Mutating a nanobody against a Crossiella phosphopantetheine-binding protein

The target is a phosphopantetheine-binding protein from an unclassified Crossiella: MEMVWDARFEALLRDALDGLPEDAPLTGQAELAALGLSSIRAMALLVALEREFDVEFDVEELDADMFTSPDSLWHALSGLMSTASH

The starting nanobody, numbered sequentially along the chain: QVQLVESGGGLVQAGGSLRLSCAASGYVFDAEFVGWFRQAPGKEREGVAAMRVRRGYTLYADSVKGRFTISRDKGKNTVYLQMDSLKPEDTATYYCAAGTSTDGGLLSEHWGQGTQVTVSS

Computed backbone of the complex, before any changes:
Amino acid sequence: MEMVWDARFEALLRDALDGLPEDAPLTGQAELAALGLSSIRAMALLVALEREFDVEFDVEELDADMFTSPDSLWHALSGLMSTASH
Amino acid sequence: QVQLVESGGGLVQAGGSLRLSCAASGYVFDAEFVGWFRQAPGKEREGVAAMRVRRGYTLYADSVKGRFTISRDKGKNTVYLQMDSLKPEDTATYYCAAGTSTDGGLLSEHWGQGTQVTVSS
Repeated sequence: MEMVWDARFEALLRDALDGLPEDAPLTGQAELAALGLSSIRAMALLVALEREFDVEFDVEELDADMFTSPDSLWHALSGLMSTASH
Repeated sequence: QVQLVESGGGLVQAGGSLRLSCAASGYVFDAEFVGWFRQAPGKEREGVAAMRVRRGYTLYADSVKGRFTISRDKGKNTVYLQMDSLKPEDTATYYCAAGTSTDGGLLSEHWGQGTQVTVSS
């Protein structure tokens, strides 16, 4: 099953990457570290996502594996969006 | 505007420890995140450690996990990097960085001048 993410998520994620050409597709299984997602860029991305989607990442919910791919990051974010709406 | 000044670098023998400090100047240290980068001669600058200031969670490069600890003094505008079990490959210029919010919700990155860490065998 293909993950379908919000266009705002893709825009923010692309801004955090360094190795992805502007017109290249961002696939759900792409290795974000190979595309230039460093520790500080990952932290900046988290803050931007918190602001854009009005969520807060929790220490217990934060997992290094969530930065592996766009699918893993979107999965974590979308879980927060469903709980934050309450 | 945030201005960052690193200190605590120096020469240390392998296996030793150093504690880097990053002092922020300005009215309030309102960074969204803070982090440490390093650059060895002939290499690209690489991320070492980062902290989400409000929530306190941290990320580390694999090469430093278990040896380096980023921390922040709540009562001061100061961020630290405790470096233990130092190796010669940790030799680099270490930079403090911070991301602060702007009116448009964008993050503005600020960088310090760097402090040299040299680890001898």

None of these binders has been made or tested, so every structure and binding effect here is a prediction.

With F33S/G35M, the first candidate, predicted binding drops. In the starting design, our template for now, Phe33 in CDR1 rests against the target's Ile40, Met43 and Ala44, while Gly35 only grazes Ile40. The candidate has no reliable pose. Serine may be too small and polar for that hydrophobic patch, or methionine may crowd it.

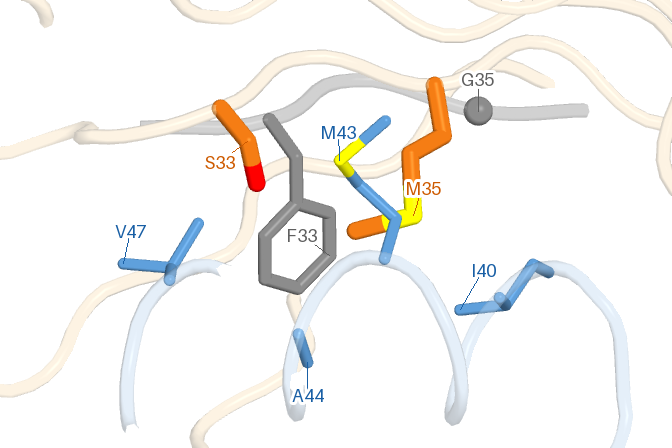
F33S/G35M beside target Ile40, Met43, Ala44 and Val47, with old side chains in gray, new ones in orange and target residues in blue. Dashes in these pictures mark polar contacts in a single prediction; a bond that most other predictions lack is treated as absent in the text.

Think of R55K/Y57R as a predicted downgrade to binding. In the template's CDR2, Arg55 forms a salt bridge with the target's Glu56 and a hydrogen bond to its Phe57 backbone. The binder's Tyr57 lies against target Met43, Phe57, Asp58, Val59 and Leu62. No convincing pose emerges, perhaps because a charged arginine suits that mostly greasy surface less well than a ring does.

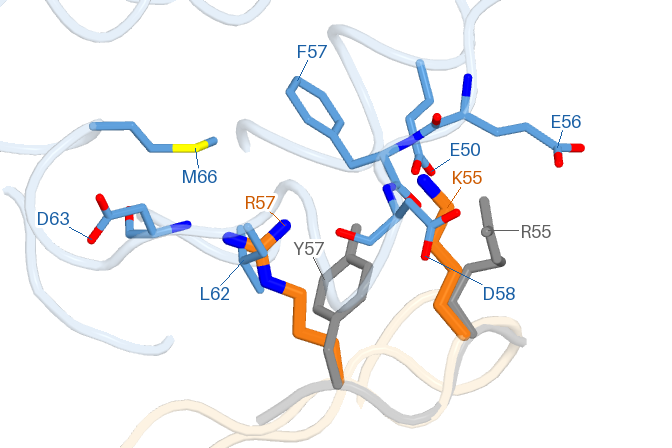
R55K/Y57R laid onto the template's pose, near target Glu56, Phe57, Asp58 and Leu62.

Relative to the template, E32N/G35Y/R52A is expected to make a poorer binder. It removes the salt bridges from binder Glu32 to target Arg51 and from binder Arg52 to target Glu50, and puts a large ring in place of Gly35. With the pose uncertain, we can't say which change hurts.

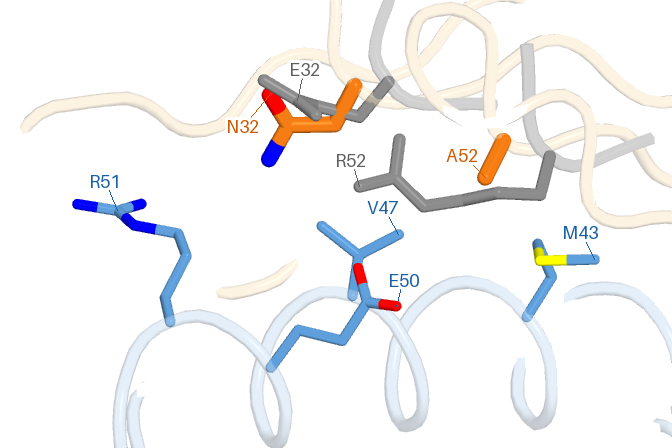
E32N and R52A near target Met43, Val47, Glu50 and Arg51.

Given R52H/R55T, predicted binding rises sharply. Arg52 lay against the target's Met43 and Val47 and paired with Glu50; His52 sits against Met43 and Leu46 and still reaches Glu50, now by a hydrogen bond. Thr55 gives up arginine's polar contacts to touch target Val59 and Leu62, and binder Arg54 takes over the hydrogen bond to the target's Phe57 backbone. The binder's Phe33 and Tyr57 lose some packing. The shorter side chains plausibly fit this partly hydrophobic surface better, though neither can be credited alone. This becomes the template.

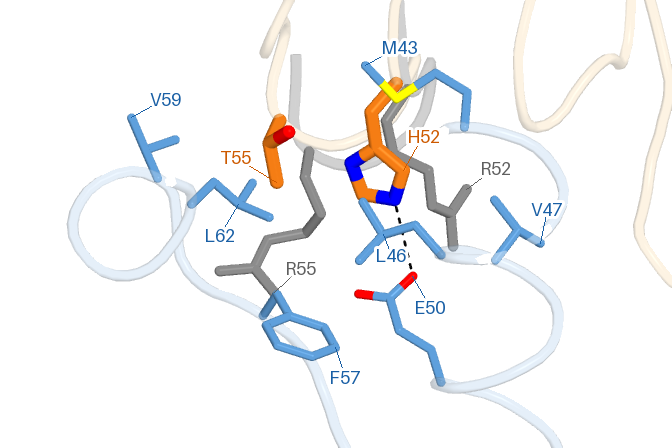
R52H/R55T among target Met43, Leu46, Glu50, Val59 and Leu62.

Think of H52W/R54K as a major downgrade to predicted binding. The template has His52 against the target's Met43, Leu46 and Glu50, and Arg54 forming salt bridges with Glu50 and Glu56. The candidate finds no dependable pose. Tryptophan may be too bulky, and lysine, although still positive, lacks arginine's broad hydrogen-bonding head.

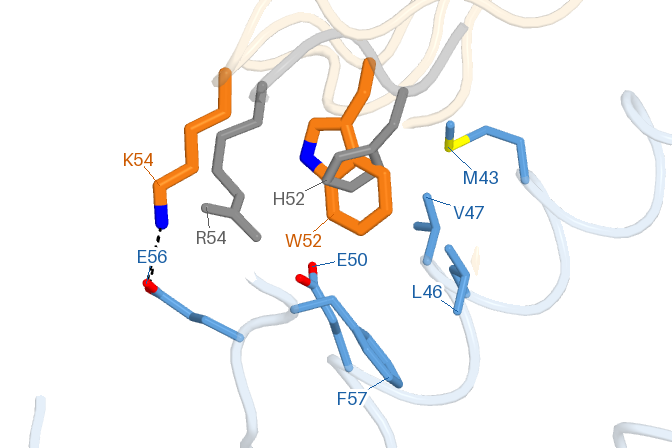
H52W/R54K near target Met43, Leu46, Glu50 and Glu56.

E32Y/H52S/L106E makes the nanobody a much poorer binder than the template in the prediction. Binder Glu32 had touched target Val47, and Leu106 in CDR3 had touched Ala44. Shrinking His52 and placing a charge beside that alanine could both cost hydrophobic contact, but there is no trustworthy pose to check this against.

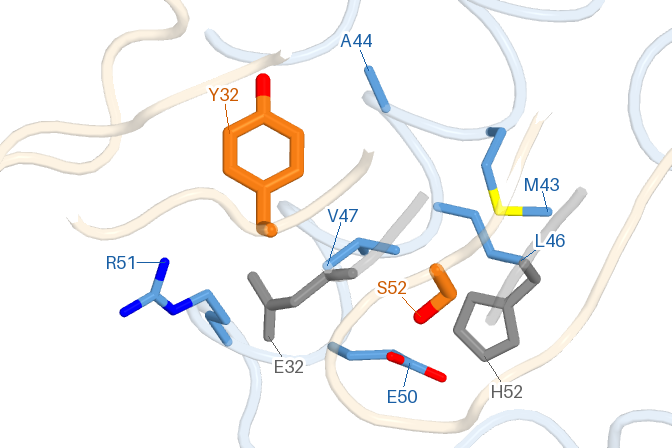
E32Y and H52S near target Met43, Leu46, Val47 and Glu50.

Computed binding falls with F33Y/T55D. The nanobody docks differently: Tyr33 keeps phenylalanine's contacts with target Ala44 and Val47 but misses Met43, and Asp55 forms a salt bridge with target Arg51 where threonine had touched Val59 and Leu62. The new charge pair apparently doesn't compensate for leaving the old arrangement.

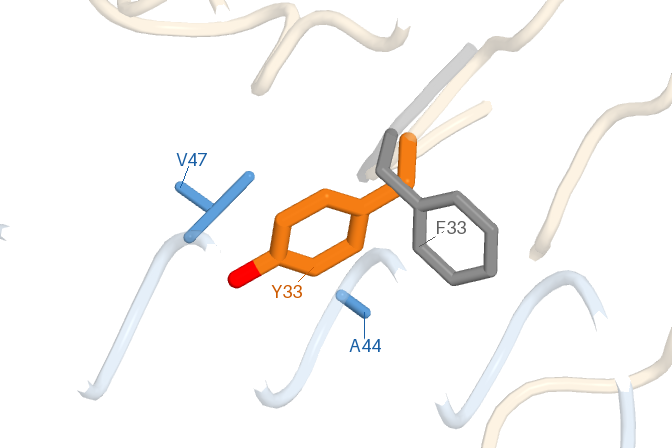
F33Y with target Ala44 and Val47, the old binder laid onto the new pose.

Consider A50L a large predicted downgrade. Ala50, in the binder's CDR2, nestles against the target's Ile40 and Met43, and with leucine there the model can't place the nanobody with confidence. Both side chains are hydrophobic, so size is the likely problem: there seems to be room for a methyl group and little more.

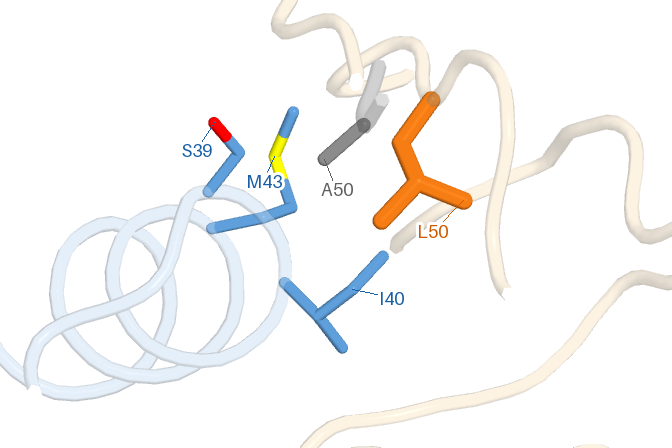
A50L beside target Ser39, Ile40 and Met43.

Compared with the template, F33G/G35R/L59V gives a weaker predicted binder. The pose shifts, Gly33 only brushes target Val47, and Arg35 scarcely reaches Ala44. Binder Leu59 had touched target Ser39, Met43 and Phe67; valine swaps Phe67 for Ile40. The binder's Glu32 and Thr55 lose packing too, and its Ser101 loses a hydrogen bond to target Arg51. Stripping away hydrophobic bulk probably loosens the fit.

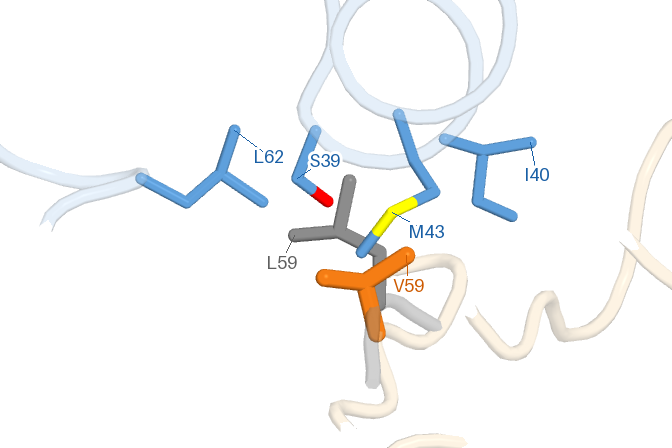
L59V near target Ser39, Ile40, Met43 and Leu62, the old binder laid onto the new pose.

With F33T alone, predicted binding drops. Phenylalanine spanned the target's Met43, Ala44 and Val47, whereas threonine reaches only Met43. New contacts from binder Tyr57 to target Phe67 and from binder Leu59 to target Ala42 don't make up the difference. This suggests that the ring's broad coverage of the target helix matters in itself.

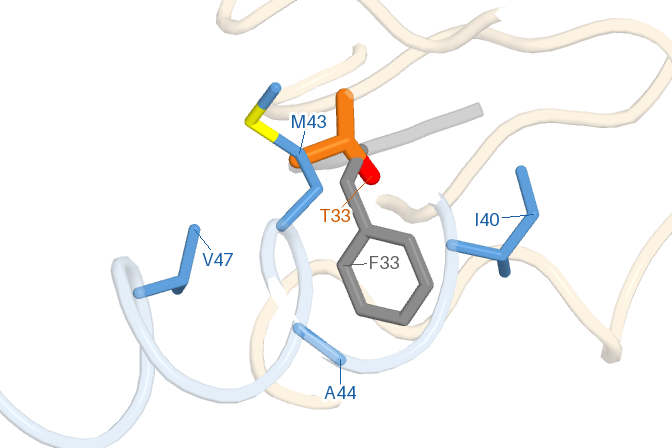
F33T against target Ile40, Met43, Ala44 and Val47.

Think of Y57F as a predicted upgrade to binding. The binder's ring stays against target Met43 and Leu62 and adds contact with Asp63. Only a hydroxyl has gone, and it had no hydrogen bond to the target in the template, so removing it may spare the cost of burying an unpaired polar group. The mutation is carried into the template.

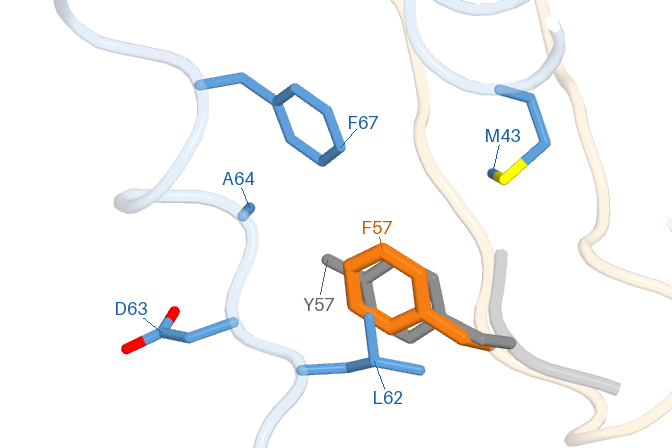
Y57F among target Met43, Leu62, Asp63 and Phe67.

Relative to the template, E32M yields a roughly equivalent binder in the model. Glu32 touched the target's Val47 and formed a salt bridge with Arg51; methionine simply lies against both, while binder Ser101 loses touch with Val47. The salt bridge looks dispensable, perhaps because nonpolar contact can stand in for it. The template keeps Glu32.

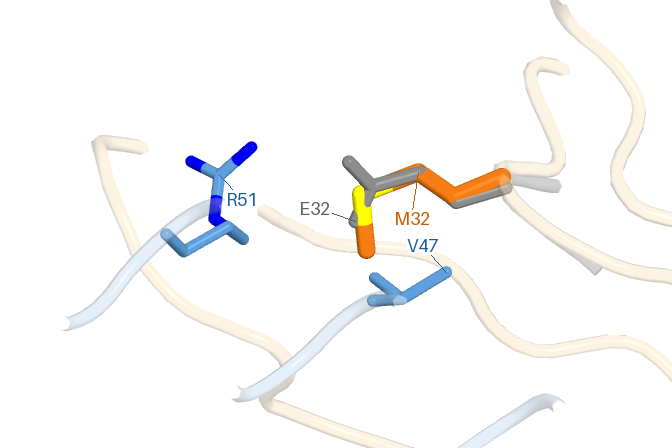
E32M beside target Val47 and Arg51.

Given R54G, binding is predicted to weaken. In the template, Arg54 forms salt bridges with the target's Glu50, Glu56 and Asp58 and hydrogen-bonds to its Phe57 backbone. Glycine holds no lasting contact, and a new one between binder Phe57 and target Ala64 isn't enough to compensate. The acidic cluster appears to need its positive partner, though glycine may also loosen the loop.

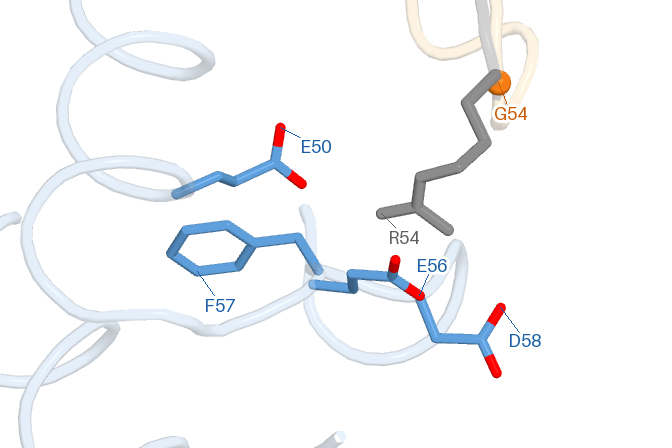
R54G facing target Glu50, Glu56, Phe57 and Asp58.

Count T100R/S101Y/T102D, all in CDR3, as an upgrade to predicted binding. Tyr101 keeps serine's contacts with target Val47, Ala48 and Arg51 and adds a hydrogen bond to the Ala44 backbone. Asp102 hydrogen-bonds to Arg51 through its own backbone, where threonine merely leaned on it. Arg100 has no stable target contact, and Thr100 had hardly any. Elsewhere, binder Phe33 regains target Ile40, and binder Glu109 gains a salt bridge with target Arg41. The loop seems better seated on the helix, though the credit can't be divided. All three mutations join the template.

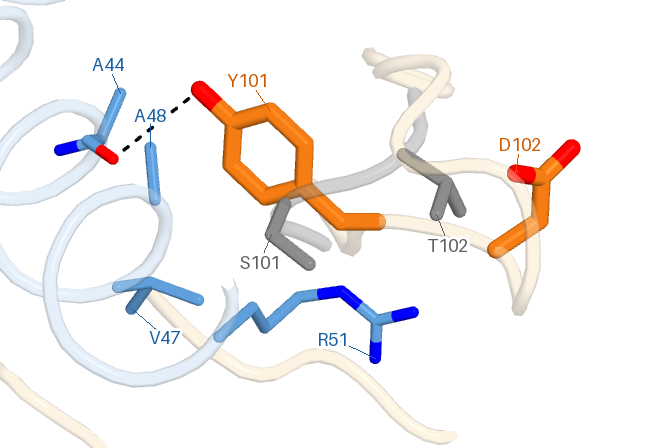
S101Y and T102D along target Ala44, Val47, Ala48 and Arg51.

F33L/L59F/G105N makes a far poorer predicted binder than the template. Leu33 loses target Ile40, Phe59 adds Ala42 to leucine's contacts, and Asn105 makes no steady contact where glycine skimmed Arg51. A few contacts appear elsewhere, including a backbone hydrogen bond from binder Val48 to target Ser39. But binder His52 slips off Met43, and Tyr101 and Asp102 lose their hydrogen bonds. The changed shapes may unseat both CDR2 and CDR3.

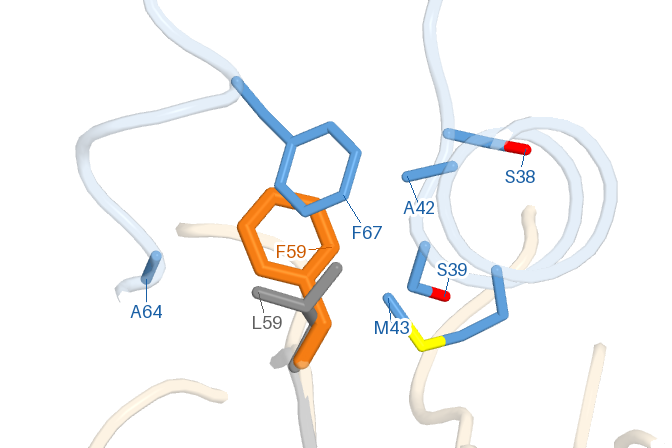
L59F among target Ser39, Ala42, Met43, Ala64 and Phe67.

With R54H/A97W/E109Q, computed binding drops steeply. His54 keeps none of arginine's contacts with the acidic cluster, and Gln109 loses the salt bridge to target Arg41. Trp97 presses on target Ile40, which alanine had only grazed, but binder Phe33 loses that same residue. The lost charge pairs are a likely cause, in line with R54G.

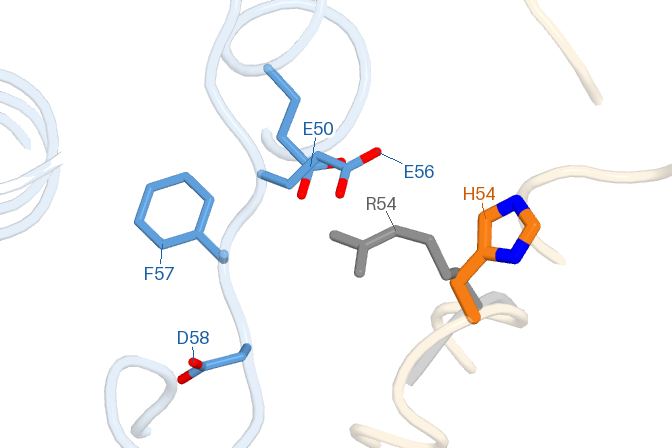
R54H facing target Glu50, Glu56, Phe57 and Asp58.

The best design overall carries R52H/R55T/Y57F/T100R/S101Y/T102D, has a confidently modelled interface, and is predicted to bind far better than the starting nanobody: QVQLVESGGGLVQAGGSLRLSCAASGYVFDAEFVGWFRQAPGKEREGVAAMHVRTGFTLYADSVKGRFTISRDKGKNTVYLQMDSLKPEDTATYYCAAGRYDDGGLLSEHWGQGTQVTVSS

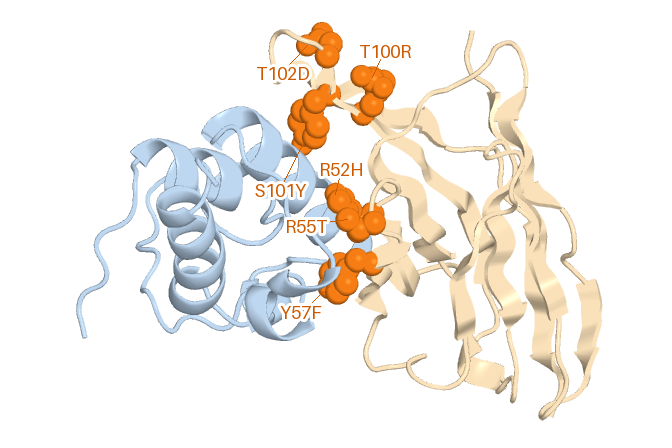
The final complex, with the target in pale blue, the binder in pale orange and side chains that differ from the start as orange spheres.

For this target, the predictions favor close hydrophobic cover of the helix bearing Ile40, Met43, Ala44 and Val47, and of nearby Leu62 and Phe67. On the binder, that means phenylalanine at 33 and 57, a small alanine at 50 and leucine at 59, with the framework's Phe37 against target Ile40. Histidine at 52 and threonine at 55, introduced together, do much better than the original arginines.

Around that core, the predictions favor specific polar partners: binder Arg54 for the target's Glu50, Glu56 and Asp58, and probably binder Glu109 for target Arg41. In CDR3, Tyr101 and Asp102, which arrived with Arg100, supply hydrogen bonds to the target's Ala44 backbone and Arg51. Binder position 32 accepts either glutamate or methionine.

The clearest things to avoid are enlarging the binder's Ala50, shrinking its Phe33 and removing its Arg54. Bulk at 35, a charge at 57 and replacements for His52 or Leu59 also fare poorly in the predictions, though only alongside other mutations, so those warnings are less certain.